The target was the sensor of an ECF-type sigma factor from Flavobacteriaceae.

Target sequence: MKKIILILVLFMSFSISAQHKNRERIKSLKVSFITDKLDLTEQEAQQFWPVYNAYEKQYYAIRYIESKEIRKEIRESIDTLNDKKANTLLARLEKAEIDKHNAKMEFSKQLTKILSPKKIILLKIAEADFKRKMLEEYKKRKKEDHK

Starting binder: GEVDVEEIYKDLDKLREMLPDDAVEKIDDVDEDEVEEAVDEYLKENGKSVSDEKRELLLIVFKHAFVVEQNVDNTYILISSFKKIDDIIEKILA

Modelled complex:
């Protein structure tokens, strides 16, 4: 019962359309949703959330550089690209893949010190469920508003 | 109304810049029959009839929507991308 009430309250808050406030509210909704879904104890949550947040920041920073710096440079320089620059760009792409892999491995190692294997599996399920619910809610509200 | 095709393609470029590379790579792999069915259903549900030019633009935009829904893991990026997609559709249908 209280999990359902918490979810309903969080969905009501999602109606705010300001971009900065929407980002902060999505983060808050995710924290509440995952904490409930994994039944995290207070001690587990205190250890888990800093690790999870640090991993998310690291992973998406790597993807940002790969997409917005490396691929952007490729698109802008392709017609004048010499072999030396091309090898440098290829090395940067490979480094991004290695860095993503290493971040995932370190995160996985840290999780085993905090959570049971069952809760680690539940995390994967909860992440997918949260994504689906947020998109379903957006589509529902968009349809209601567009009438 | 007439659609500004150049503006639509610029908006699509901005959308692709928001997306992970692996998602962008899959845009041309989307099943075109499924996209056509989705566009037809969307137009029917909204009571719209559109020119061939606008229909072609909608097909392109819906390919992006399919890929975003199927391949974007970050929830903020997912929702932001759908807001951009809906804005583009509204421009096409304006």
């Amino acid at each position: 019962m209280k999990k359902i009430i918490l979810i309903l309250v969080l969905f009501m808050s999602f109606s705010i359309s300001a971009q900065h406030k929407n980002r902060e509210r999505i983060k808050s909704l995710k924290v509440s949703f995952i904490t409930d879904k994994l039944d995290l104890t207070e001690q587990e949550a205190q250890q888990f959330w800093p690790v999870y947040n640090a991993y998310e920041k690291q992973y998406y920073a790597i993807r940002y550089i790969e997409s917005k710096e490396i691929r952007k440079e490729i698109r802008e320089s392709i017609d004048t690209l010499n072999d030396k620059k091309a090898n440098t760009l290829l090395a940067r792409l490979e480094k991004a893949e290695i860095d993503k892999h290493n971040a995932k491995m370190e995160f996985s190692k840290q999780l085993t010190k905090i959570l049971s294997p069952k809760k680690i599996i539940l995390l994967k399920i909860a992440e997918a469920d949260f994504k689906r619910k947020m998109l379903e809610e957006y589509k529902k509200r968009k349809k209601e508003d567009h009438k | 109304g007439e659609v500004d095709v150049e503006e639509i393609y610029k908006d699509l470029d901005k959308l692709r810049e928001m997306l992970p590379d692996d998602a962008v790579e899959k845009i041309d792999d989307v099943d075109e029959d499924e996209v056509e069915e989705a566009v037809d259903e969307y137009l029917k549900e909204n009571g719209k009839s559109v020119s061939d030019e606008k229909r072609e633009l909608l097909l392109i935009v819906f390919k992006h929507a399919f890929v975003v829904e199927q391949n974007v893991d970050n929830t903020y990026i997912l929702i932001s991308s759908f807001k951009k997609i809906d804005d583009i559709i509204e421009k096409i249908l304006a």

All structures and binding outcomes here were predicted by computer, not measured.

The first trial's variant, Met18Val, Glu69Gln and Glu90Leu, had lower predicted affinity than the starting binder, which remained the running best. The two glutamates had formed salt bridges with the target's Lys139 and Lys142, respectively, while Met18 had no steady contact. Removing those charges may have hurt, but the variant could not be placed reliably on the target.

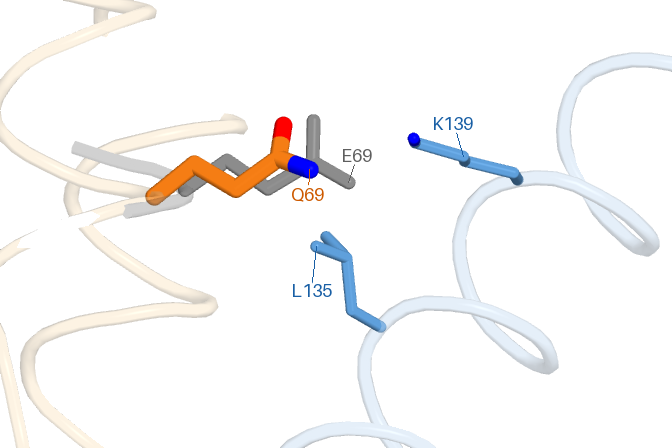
Glu69Gln is shown near target Leu135 and Lys139, with the old side chain gray, the new one orange and target residues blue. Dashes in these pictures mark polar contacts in a single prediction; the discussion ignores those that don't recur across predictions.

After Asn71Asp, Thr75Asp and Leu78Phe in the second trial, predicted binding improved greatly, and all three were carried forward. Asn71, in helix 4, had only grazed the target; in the shifted pose, Asp71 made a salt bridge and a backbone hydrogen bond with target Arg63. In helix 5, Asp75 paired with the target's Lys30, despite lying near its Glu56, and Phe78 took over leucine's packing against target Lys131 and Leu135. Together, the new charge pairs and broader ring apparently outweighed the loss of binder Glu69's salt bridge.

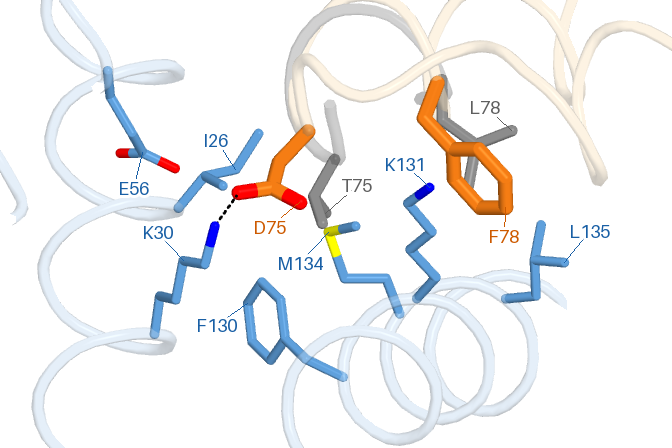
Thr75Asp and Leu78Phe are shown with target Lys30, Glu56, Lys131 and Leu135.

For Asp21Pro and Val72Ile, the third trial, the computed verdict was an improved binder, which became the running best. Pro21, in helix 2, gave up a salt bridge to target Lys68 but rested against Ser67, Lys68 and Arg71. Proline often suits the start of a helix and may have steadied this one. In the loop before helix 5, Ile72 kept valine's backbone hydrogen bond to target Lys131.

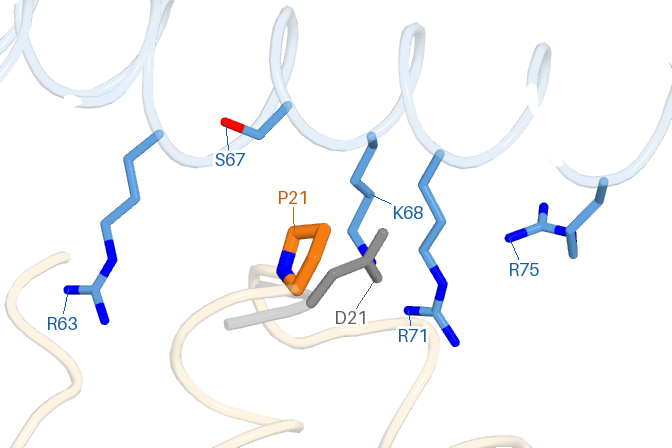
Asp21Pro is shown with target Ser67, Lys68 and Arg71.

In the fourth trial, the affinity of the Glu17Asp and Ile72Phe variant was estimated to be far below that of the running best. Asp17, in helix 1, preserved a backbone hydrogen bond to target Lys68. Phe72 leaned on target Lys131 but lost the hydrogen bond to it, so perhaps the ring displaced the loop. Neither substitution was kept.

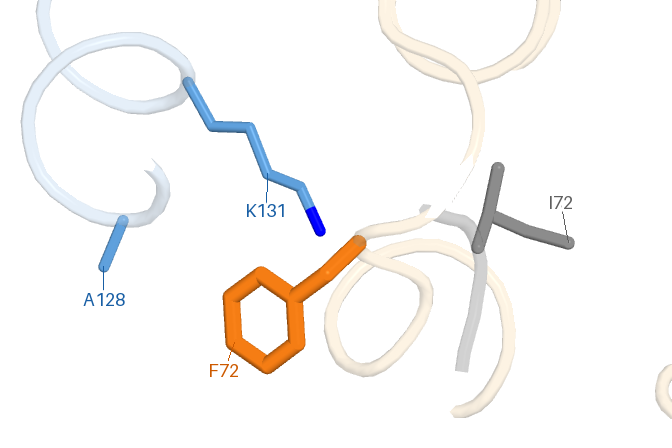
Ile72Phe is shown near target Ala128 and Lys131, with the old binder laid onto the new pose.

The fifth trial's variant, Ile72Val with Lys83Ala, had much lower predicted affinity and was dropped. Ala83, in helix 5, still touched target Tyr138, but Val72 only brushed Lys131, and polar links to the target's Arg63, Tyr64 and Lys68 disappeared elsewhere. Valine had supported the Lys131 hydrogen bond earlier, so its size alone did not explain the result.

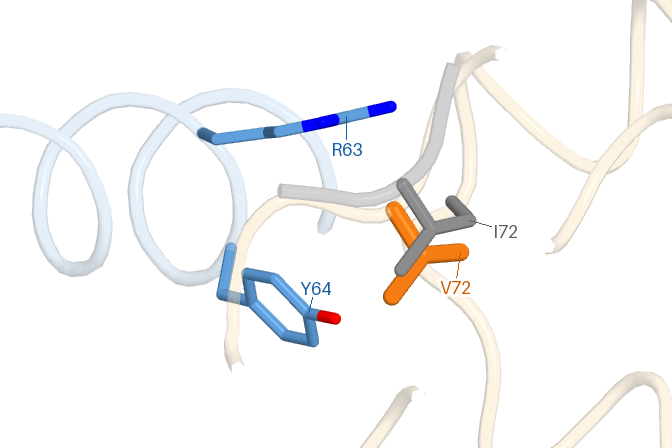
Ile72Val is shown with target Arg63 and Tyr64.

After Arg16Leu, Lys83Arg and Glu90Arg in the sixth trial, predicted binding deteriorated sharply. Arg16, in helix 1, had made no lasting contact, and Lys83 had lain against target Tyr138. No dependable pose emerged, but reversing the charge of Glu90 plausibly turned attraction to target Lys142 into repulsion.

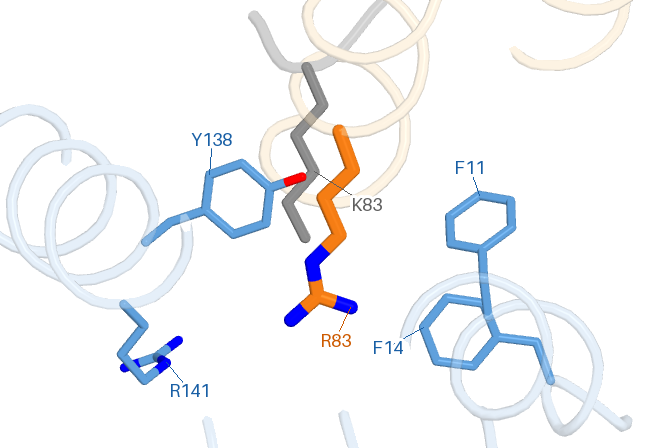
Lys83Arg is shown with target Phe11, Phe14, Tyr138 and Arg141.

For Pro20Asp and Phe78Trp, the seventh trial, the computed verdict was a badly impaired binder. The loop residue Pro20 had nestled against target Arg63 and Tyr64, and Phe78 against Lys131, Met134 and Leu135. Aspartate may have loosened the loop, or tryptophan may have been too bulky; the modelled complex was too uncertain to tell.

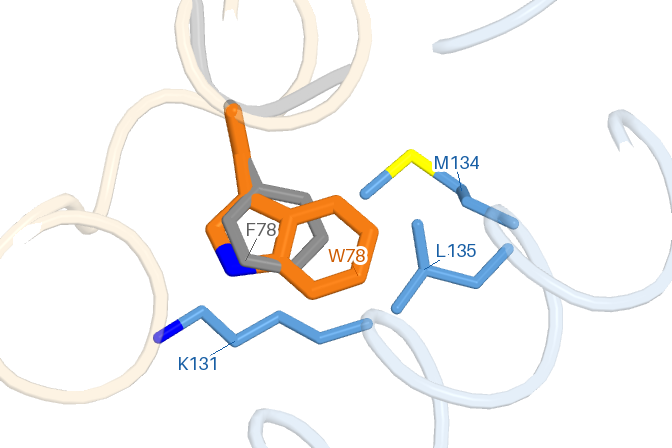
Phe78Trp is overlaid on the earlier pose beside target Lys131, Met134 and Leu135.

The eighth trial combined Pro21Asp, Asp71Tyr and Asp86Phe, and affinity was estimated to be far lower, with no clear pose. Besides undoing the proline, it removed Asp71's salt bridge to target Arg63. It also removed Asp86, in helix 5, which had hydrogen-bonded to target Tyr138 and paired with Lys142. Aromatic rings were probably poor replacements for those carboxylates.

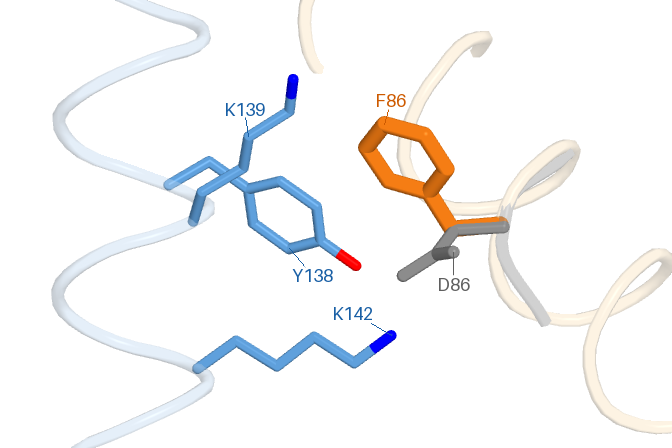
Asp86Phe is overlaid on the earlier pose beside target Tyr138, Lys139 and Lys142.

The ninth trial's variant, Pro20Ser, Val24Ile and Asp75Ala, had far lower predicted affinity and no reliable placement. Val24, in helix 2, had lacked a steady target partner. Serine removed the proline ring beside target Arg63 and Tyr64, and alanine could not pair with target Lys30, so either loss might have been responsible.

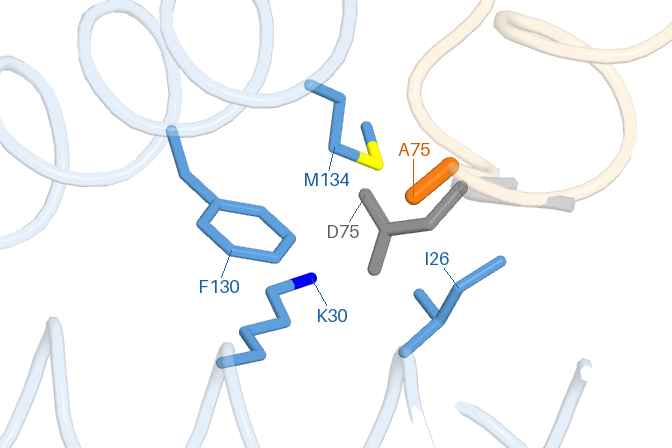
Asp75Ala is overlaid on the earlier pose beside target Ile26, Lys30, Phe130 and Met134.

After Asp71Tyr, Asp75Tyr and Ile79Tyr in the tenth trial, predicted binding deteriorated greatly, leaving the third trial's design as the running best. The acids facing target Arg63 and Lys30 were both gone. Ile79, in helix 5, had sat against target Met134, Leu135 and Tyr138, a largely nonpolar patch where a hydroxyl could be costly to bury. Where the tyrosines settled was uncertain.

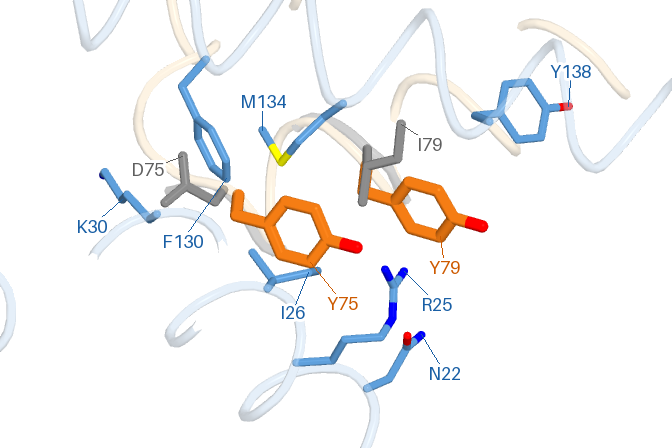
Asp75Tyr and Ile79Tyr are overlaid on the earlier pose beside target Ile26, Lys30, Met134 and Tyr138.

For Glu25Asp, Asn74Asp and Ile79Phe, the eleventh trial, the computed verdict was an improved binder, and all three joined the running best. The pose shifted, and position 25 in helix 2, previously without a steady partner, formed a salt bridge with target Arg71. The loop's Asp74 kept asparagine's packing against target Tyr60 and Tyr64, adding a salt bridge to Arg23 and a backbone hydrogen bond to Tyr64.

Phe79 left target Tyr138 but held Met134 and Leu135 and reached Met12, Ile26 and Lys131. That lysine traded its backbone hydrogen bonds with binder Glu69 and Ile72 for one with Asp73, and also paired with binder Asp75. Better charge matching and wider nonpolar contact probably both helped, though no substitution was tested alone.

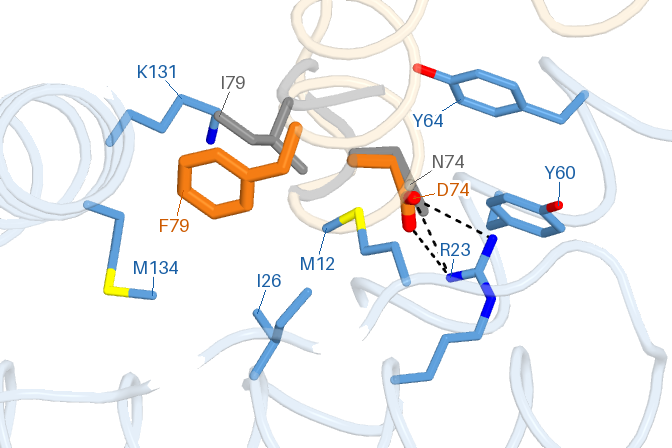
Ile79Phe and Asn74Asp are shown with target Met12, Arg23, Ile26, Tyr60, Tyr64 and Met134.

In the twelfth trial, the affinity of the Ile72Trp, Phe78Gln and Asp86Val variant was estimated to be far below that of the running best. Ile72 had only skimmed the target, but glutamine replaced a ring lying against target Lys131 and Leu135, and valine could not reproduce Asp86's polar bonds. These were plausible costs, although no trustworthy pose confirmed them.

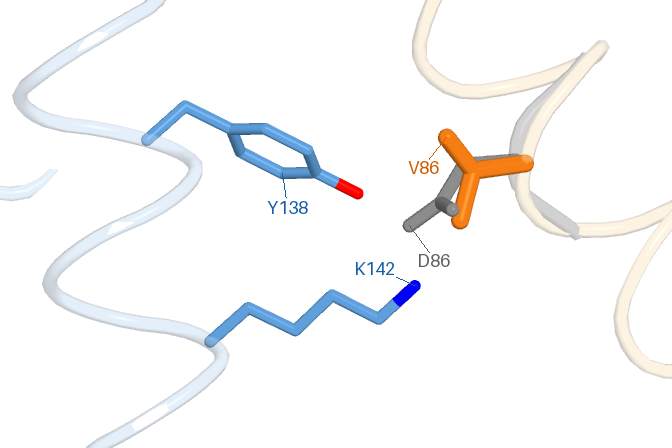
Asp86Val is overlaid on the earlier pose beside target Tyr138 and Lys142.

The thirteenth trial's variant, Met18Trp, Tyr76Thr and Lys83Tyr, had much lower predicted affinity and an unresolved pose. Met18 and Lys83 had made only glancing contacts, whereas Tyr76, in helix 5, had spread across target Gln19, Asn22, Arg23 and Ile26. Threonine was probably too short to cover that surface, though the two new rings might also have interfered.

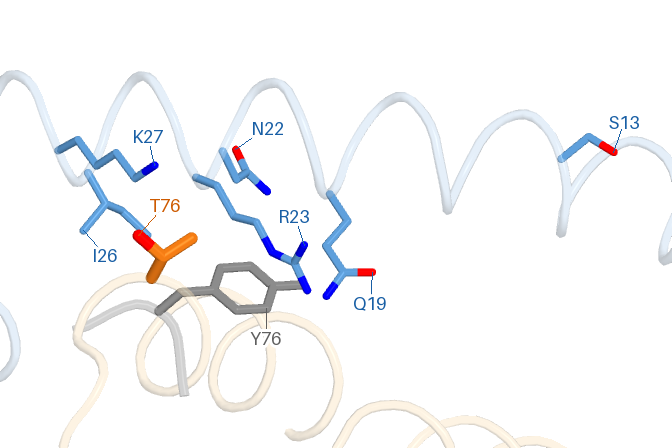
Tyr76Thr is shown with target Gln19, Asn22, Arg23 and Ile26.

After Leu19Arg, Ile77Ala and Phe79Ser in the fourteenth trial, predicted binding deteriorated steeply, and no convincing complex emerged. Ile77 had rested on target Tyr64 and Phe79 on the patch around Met134, so shrinking both likely stripped helix 5 of nonpolar contact. Arg19 also added positive charge at a loop position that had grazed target Lys68.

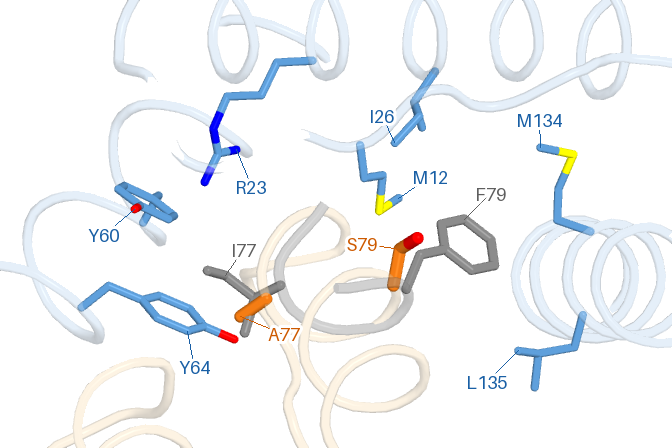
Phe79Ser and Ile77Ala are overlaid on the earlier pose beside target Ile26, Tyr64, Met134 and Leu135.

For Met18Asp and Asp22Gln, the fifteenth trial, the computed verdict was a severely impaired binder, with no settled pose. Asp22, in helix 2, had formed a salt bridge with target Arg63 that neutral glutamine could not supply. Met18 had hardly met the target, so a charge there may instead have disturbed the binder's own fold.

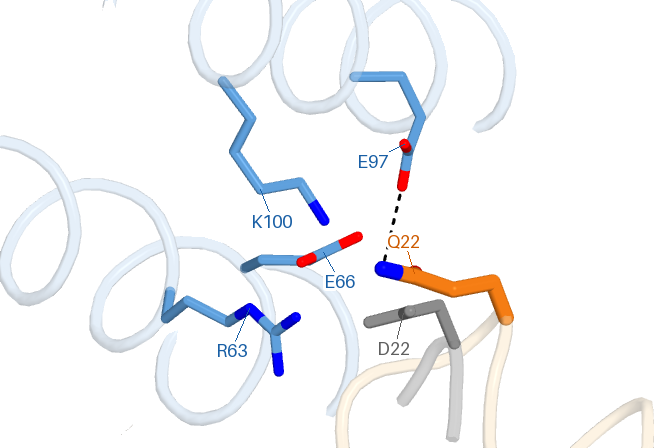
Asp22Gln is shown with target Arg63, Glu66, Glu97 and Lys100.

The sixteenth trial brought Pro20Arg, Ile72Arg and Phe79Leu, and affinity was estimated to be far lower. Both arginines entered positions that had been near target Arg63, inviting repulsion, and leucine offered less surface than the Phe79 ring. Without a reliable pose, both explanations remained inferences.

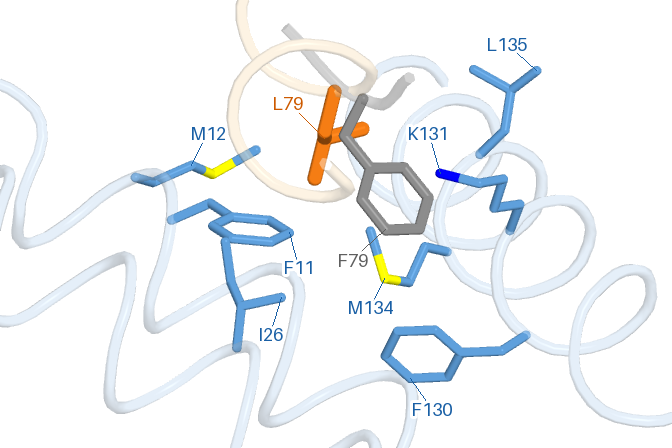
Phe79Leu is shown with target Met12, Ile26, Lys131, Met134 and Leu135.

The seventeenth trial's variant, Asp22Ser, Asp75Leu and Tyr76Leu, had far lower predicted affinity and could not be positioned with confidence. It lost the acids that paired with target Arg63, Lys30 and Lys131, along with the Tyr76 ring. Leucine, like alanine and tyrosine, left position 75 uncharged, suggesting that the charge mattered, though each came with other substitutions.

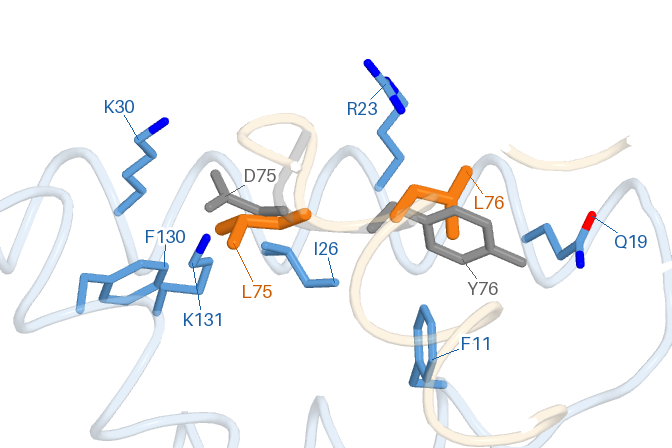
Asp75Leu and Tyr76Leu are shown with target Gln19, Arg23, Ile26, Lys30 and Lys131.

After Asp22Glu, Asp25Glu and Asp74Met in the eighteenth trial, predicted binding deteriorated greatly, and the pose was left in doubt. The glutamates preserved charge, but their extra length may have fitted target Arg63 and Arg71 less well. Methionine could not maintain Asp74's salt bridge to target Arg23.

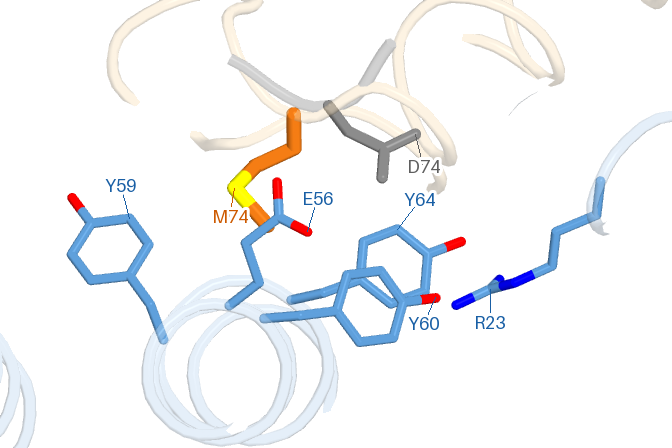
Asp74Met is shown with target Arg23, Tyr59, Tyr60 and Tyr64.

The best design overall came from the eleventh trial and was predicted to bind far better than the start. It carried Asp21Pro, Glu25Asp, Asn71Asp, Val72Ile, Asn74Asp, Thr75Asp, Leu78Phe and Ile79Phe.

Final binder: GEVDVEEIYKDLDKLREMLPPDAVDKIDDVDEDEVEEAVDEYLKENGKSVSDEKRELLLIVFKHAFVVEQDIDDDYIFFSSFKKIDDIIEKILA

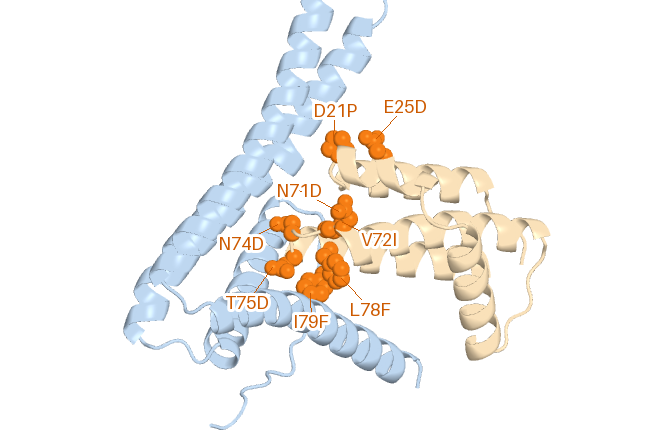
The whole final complex is shown with the target pale blue, the binder pale orange and side chains that differ from the start as orange spheres.

Against this target, the predictions favored acids facing its many basic residues. Binder aspartates 22, 71 and 73 gathered around target Arg63, while those at 25, 74 and 75 met Arg71, Arg23 and Lys30, respectively. The binder's Asp86 and Glu90 shared target Lys142.

They also favored an aromatic face on binder helix 5, with Tyr76 against the target's Gln19 to Ile26 stretch and phenylalanines at 78 and 79 against its Lys131 to Leu135 stretch. Prolines at binder positions 20 and 21 and isoleucines at 72 and 77 completed the preferred set. Because substitutions came in groups, each preference was tentative. The predictions argued against neutralizing or reversing the paired acids, placing arginine near the target's positive charges, shrinking the aromatic face, and putting large rings at position 72.